User: The target is a putative phage head-tail adaptor from Bacillaceae: MNSAKYRHRVDIQNKESVRNDDGEWIDDWVLDYKLWARKLENGGDEYFNAKAVNAVRTVVWECRYNKPLHQNGEGKRIYYDGQSYEIKNVSDKTGLRKELEITTEAVIS

The starting design is a 65-residue minibinder: DLNFSEAELQEVVDSIYDELRRNYDSAEELIADFKEFLLEIFDDLSPDNVKLAQKLFREKVKAEQ

In silico complex, binder last:
Amino acid sequence: MNSAKYRHRVDIQNKESVRNDDGEWIDDWVLDYKLWARKLENGGDEYFNAKAVNAVRTVVWECRYNKPLHQNGEGKRIYYDGQSYEIKNVSDKTGLRKELEITTEAVIS
Amino acid sequence: DLNFSEAELQEVVDSIYDELRRNYDSAEELIADFKEFLLEIFDDLSPDNVKLAQKLFREKVKAEQ
């Protein structure tokens, strides 16, 4: 039997510019769709930017292939369990259209 | 073994349908891939839950087609 891998139910969100009551443009995150995904938090991601003033945490996710995320996923974010992760890259590593690897950066507060 | 209520299982079935319909147009393709995807999400479902999920999924596909 295959081991379970897509146990995280994540939101994929679009950034949309809306105008507030003061006439200012502000960004708002709007749900695009939901996916079953695997969160890969193994320790290697946490050594990035050891020399930087602010830590950057890279989180990698896997999900089933889907064309909208593959073609248009950069600039969206993953929202899961109260945390936001900006999507930096979406890759079909094998080229077989079976899975996607999603590289994200955590939004540090 | 995981053992969801029928209502919980219906929510899982609906979520899988929403993903699979983006990739497939035919009921046959949807049904053929459903069990594999279900077990990629939950590998320890009880046999009764797998059977019920497959039934609910077939009903979902029929209702949406």

Where do they meet?

Reply: Two binder helices and a loop cover target strand residues including Tyr33, Leu35, Trp36 and Arg64, along with the target's N-terminal loop and the stretch from Tyr65 to Pro68. All structures and outcomes here are computed, not measured. Each step alters the template, the best design so far, and only improvements carry forward.

User: What does D33W do in the second helix?

Reply: Predicted affinity is lower. Binder Asp33 forms a salt bridge with target Arg64, which tryptophan only grazes. Binder Glu36 pairs with that arginine instead, apparently without making up the loss.

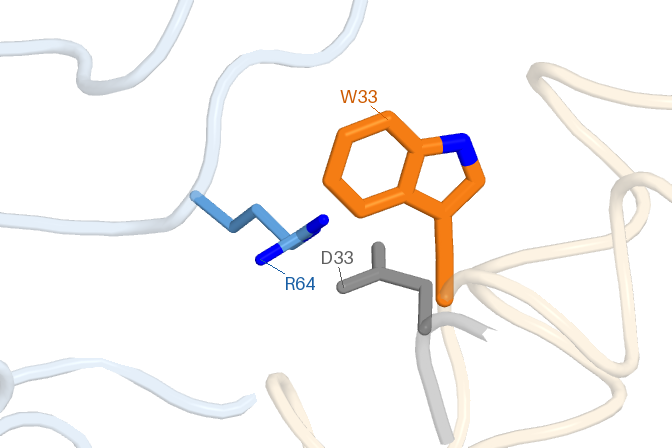
D33W beside target Arg64, with the old side chain gray, the new one orange and target residues blue. Here and below, any dashes link polar atoms that lie close in one sampled model; the text follows the consensus of the predictions, so the two can differ.

User: And I41F, further along that helix?

Reply: It is predicted to bind far worse. Binder Ile41 nestles against target Tyr6 and Trp36, whereas the phenylalanine variant has no reliable placement. The rigid ring may be too bulky for that space.

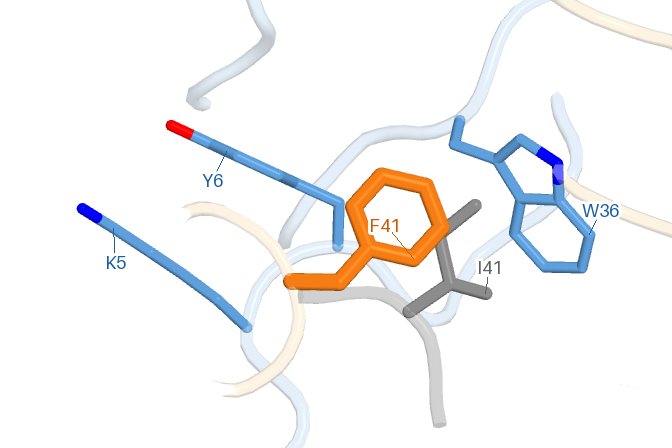
I41F with target Lys5, Tyr6 and Trp36.

User: What about I41V?

Reply: Predicted affinity is essentially unchanged, so Ile41 stays. Valine, also branched and hydrophobic, keeps the contact with target Trp36, loses Tyr6 and adds a backbone hydrogen bond to Asn2.

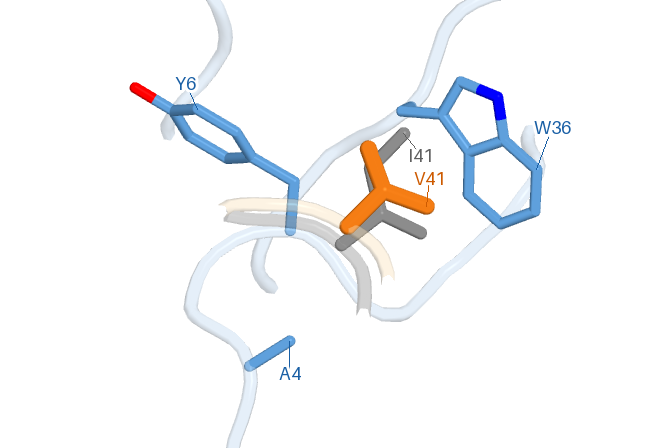
I41V with target Ala4, Tyr6 and Trp36.

User: How does A27P fare in the second helix?

Reply: This change is predicted to be neutral. Neither alanine nor proline makes a lasting contact with the target.

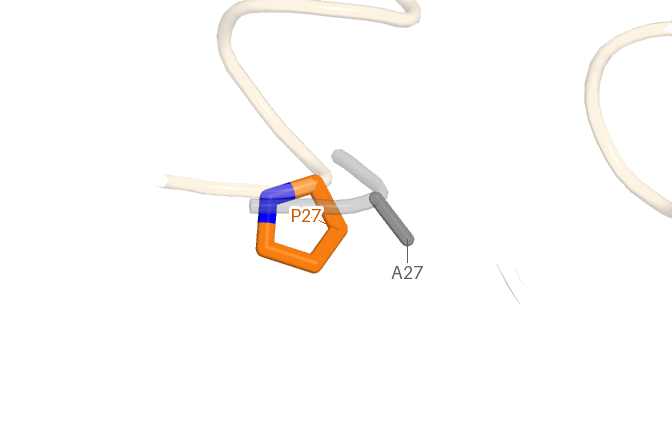
A27P, with no target residue near enough to draw.

User: What happens with F37Y in the same helix?

Reply: It is predicted to destabilize the complex. Binder Phe37 rests against target Tyr6, Trp36 and Arg64. Tyrosine loses the Trp36 contact, although binder Phe42 gains one with target Arg7. The added hydroxyl may fit poorly among these side chains.

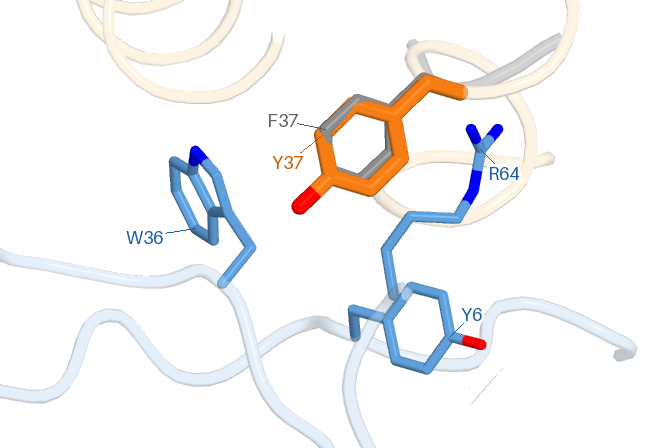
F37Y with target Tyr6, Trp36 and Arg64.

User: And next door, E36D?

Reply: Predicted binding stays about level. Both acids only brush target Arg64, so shortening the side chain probably gives up little.

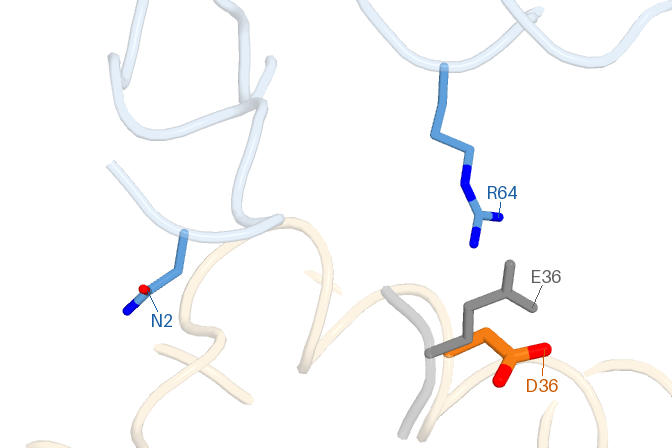
E36D with target Asn2 and Arg64.

User: What comes of I41G?

Reply: Predicted affinity is much lower, and the binder's placement becomes uncertain. Glycine removes the side chain that meets target Tyr6 and Trp36 and may loosen the helix. Taken with phenylalanine and valine, this suggests a space suited to a medium-sized hydrophobic group.

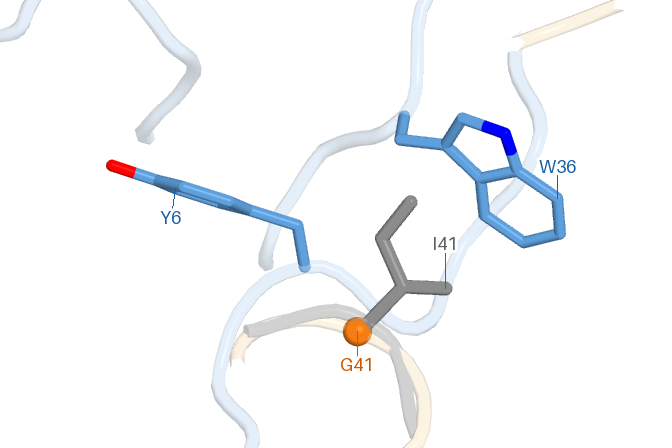
I41G laid onto the earlier design's pose, with target Tyr6 and Trp36.

User: What does R22M do in the first helix?

Reply: It is predicted to bind far better and becomes the template. Binder Arg22 leans on target Tyr33, while methionine reaches both Tyr33 and Pro68. A flexible, uncharged chain plausibly suits those rings better. Binder Asn23 also gains a hydrogen bond to the backbone of target Lys67, and binder Glu36 a salt bridge with target Arg64.

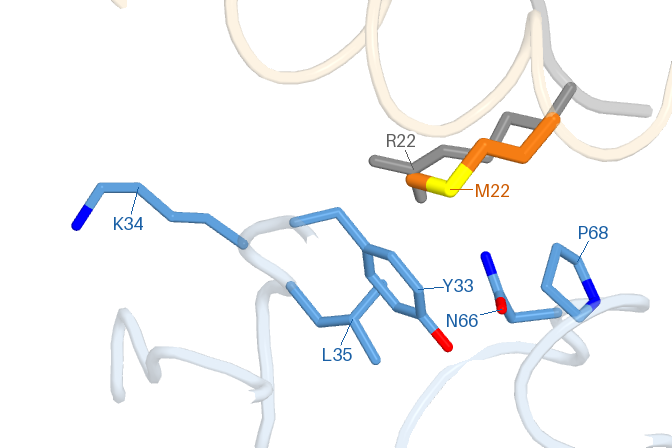
R22M with target Tyr33, Lys34, Leu35, Asn66 and Pro68.

User: How about E19F in that helix?

Reply: This step is predicted to destabilize the complex greatly. Binder Glu19 lies against target Leu35 and hydrogen-bonds to the Trp36 backbone. Phenylalanine touches target Leu35, Arg64 and Asn66 but cannot make that bond, and binder Ser15 loses its own bond to Trp36. Extra packing seems a poor substitute.

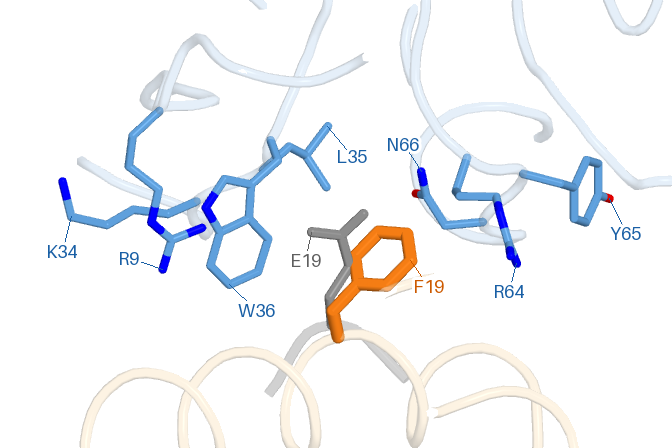
E19F with target residues including Leu35, Trp36, Arg64 and Asn66.

User: And M22Y?

Reply: Predicted affinity is far lower, so Met22 stays. Tyrosine keeps target Pro68 but loses Tyr33, and binder Asn23 loses its bond to target Lys67. Binder Asp33 and Glu36 now pair with target Lys98, suggesting that the stiff ring shifts the binder.

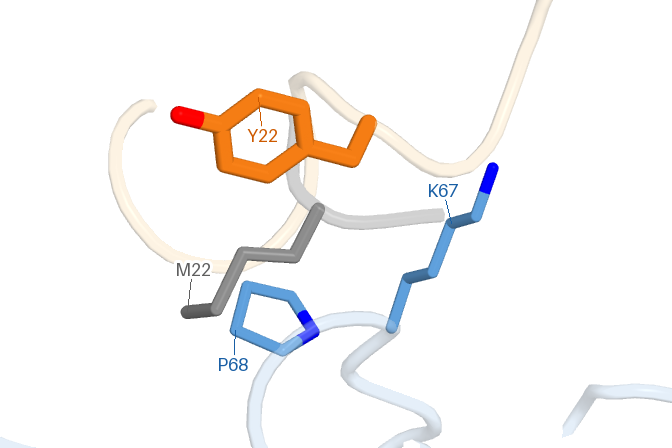
M22Y with target Lys67 and Pro68, the old binder laid onto the new pose.

User: What about the adjacent change, N23Y?

Reply: The variant is predicted to bind much worse. Binder Asn23 hydrogen-bonds to the target backbone at Tyr65 and Lys67, whereas tyrosine simply lies against Tyr65 and Asn66. Binder Glu36 also loses its bridge to target Arg64. A compact amide probably matches this exposed backbone better.

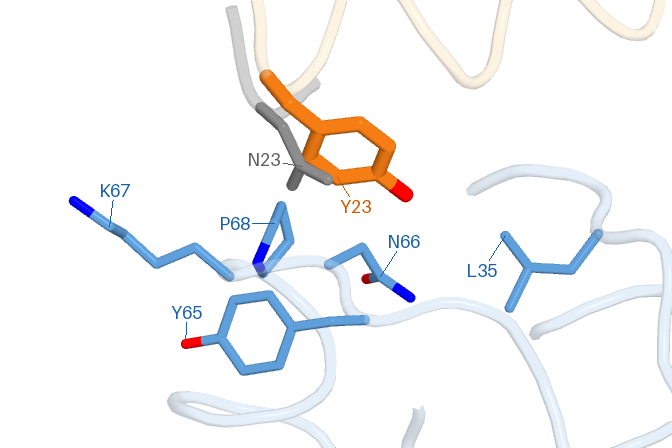
N23Y with target Leu35 and Tyr65 through Pro68.

User: What does S15F do, earlier in the first helix?

Reply: Predicted affinity is sharply lower. The hydrogen bond from binder Ser15 to target Trp36 is gone, and no dependable bound arrangement emerges. Both the missing hydroxyl and crowding could contribute.

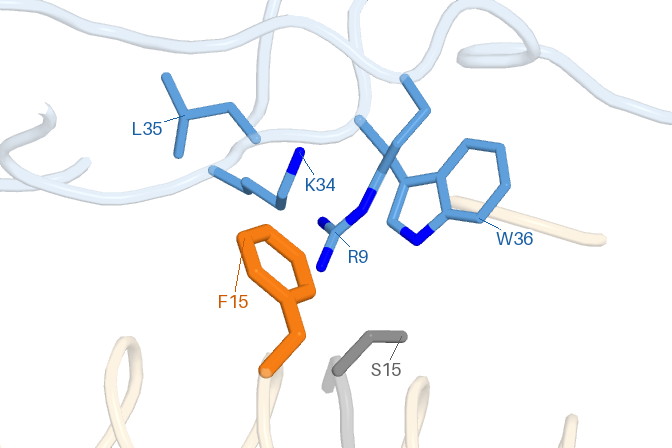
S15F with target Arg9, Lys34, Leu35 and Trp36.

User: And N3H, in the binder's opening loop?

Reply: Predicted binding hardly moves. Neither residue steadily engages the target, and the template keeps Asn3.

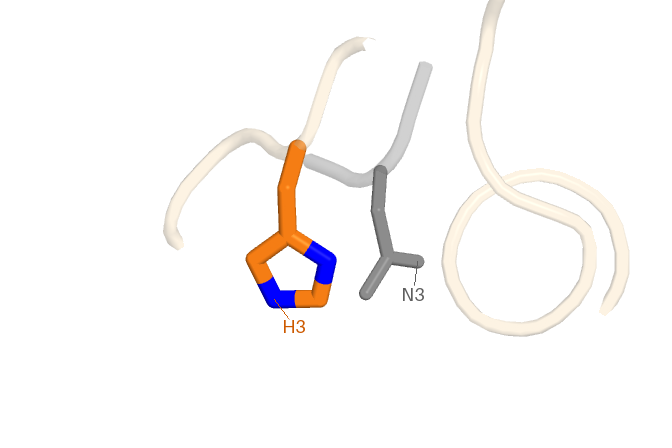
N3H, with no target residue close enough to show.

User: How does E19Q fare?

Reply: It is predicted to bind far worse. Glutamine retains the contacts with target Leu35 and the Trp36 backbone, so these do not explain the drop. Elsewhere, binder Phe37 gains target Tyr6, while binder Glu36 loses its bridge to target Arg64. Charge may matter: binder Glu19 pairs with target Arg9 in the starting model, though not in this template.

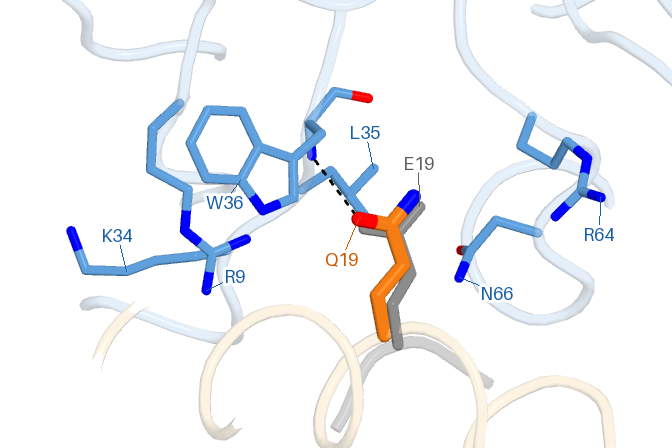
E19Q with target residues including Arg9, Leu35 and Trp36.

User: What happens with F37W?

Reply: The change is predicted to destabilize the complex strongly. In this template binder Phe37 rests on target Arg64, as does tryptophan. Binder Asn23 gains packing with target Tyr65, and binder Glu36 a bridge to target Lys98. The larger ring may displace the helix, but the contacts leave the cause unclear.

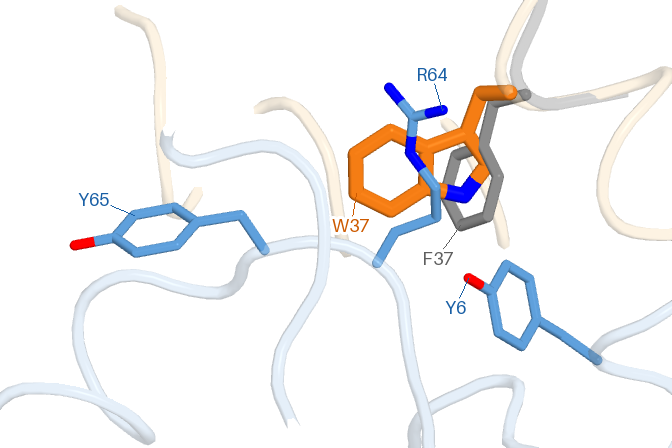
F37W with target Tyr6, Arg64 and Tyr65.

User: What about D43L, in the loop after the second helix?

Reply: Predicted affinity is about the same, and the template stands. Binder Asp43 touches and hydrogen-bonds to target Ser3, while leucine only skims Ser3 and Ala4. That bond appears dispensable, though new packing between binder Asn23 and target Tyr65 may compensate.

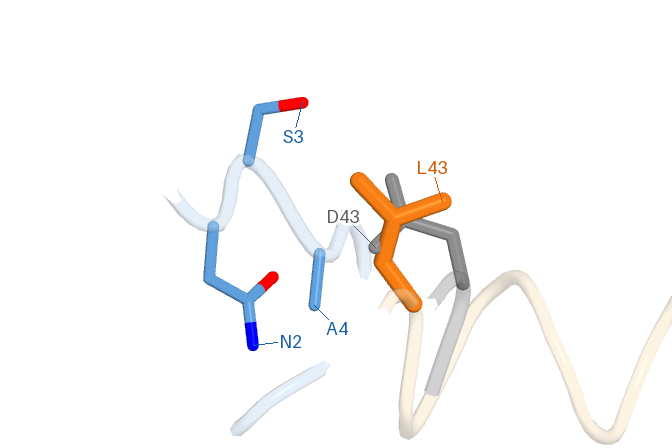
D43L with target Asn2, Ser3 and Ala4.

User: And S15Y?

Reply: It is predicted to bind much worse. As with phenylalanine, replacing the serine that bonds to target Trp36 leaves the binder without a trustworthy placement. Tyrosine has a hydroxyl, but presumably holds it too far out on too large a group.

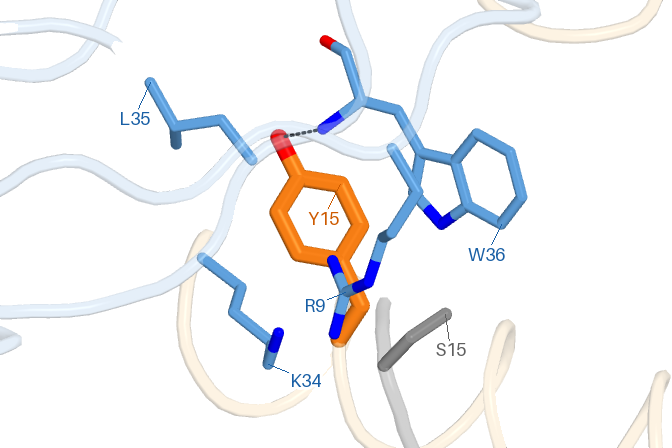
S15Y with target Arg9, Lys34, Leu35 and Trp36.

User: What does D43P do?

Reply: It is predicted to stabilize the complex and joins the template. Proline gives up aspartate's hydrogen bond to target Ser3 but fits against Asn2, Ser3 and Ala4, and binder Phe37 regains target Tyr6. Since leucine also removes the charge without benefit, the gain probably reflects proline's shape or its stiffening of the loop.

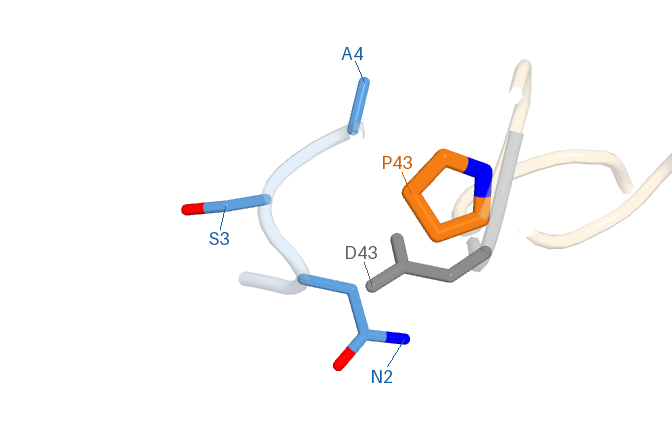
D43P with target Asn2, Ser3 and Ala4.

User: Which design is best overall?

Reply: R22M+D43P, with far higher predicted affinity than the start and a confidently modelled interface: DLNFSEAELQEVVDSIYDELRMNYDSAEELIADFKEFLLEIFPDLSPDNVKLAQKLFREKVKAEQ

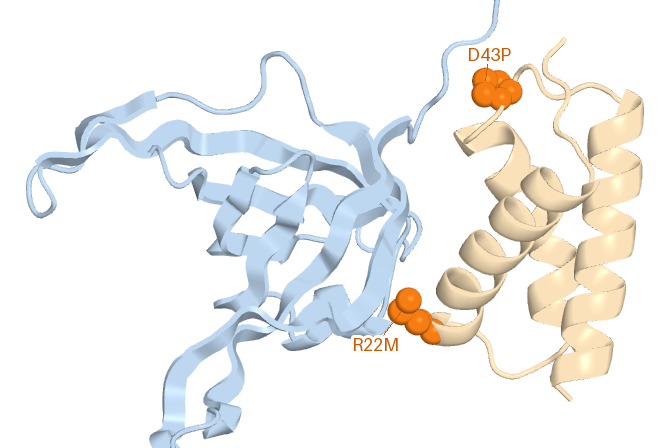
The final complex, with the target pale blue, the binder pale orange and side chains that differ from the start as orange spheres.

User: What does this target want from a binder?

Reply: On the binder's first helix, the predictions favor precise polar contacts: a small Ser15 bonding to target Trp36, a charged Glu19 meeting target Arg9 and the Trp36 backbone, and Asn23 bonding to the target backbone at Tyr65 and Lys67. Beside them, flexible, hydrophobic Met22 covers target Tyr33 and Pro68.

On the second helix, they favor acidic Asp33 opposite target Arg64, Phe37 against target Tyr6, Trp36 and Arg64, and isoleucine or valine at position 41. In the following loop, Pro43 suits the target's N-terminus. Binder Glu40 engages target Lys5, Tyr6 and Arg64, and binder Phe42 touches target Trp36, but neither position is tested.

The predictions argue against aromatic replacements at binder positions 15, 19, 22, 23 and 33, neutralizing Glu19, enlarging Phe37, and putting glycine or phenylalanine at position 41.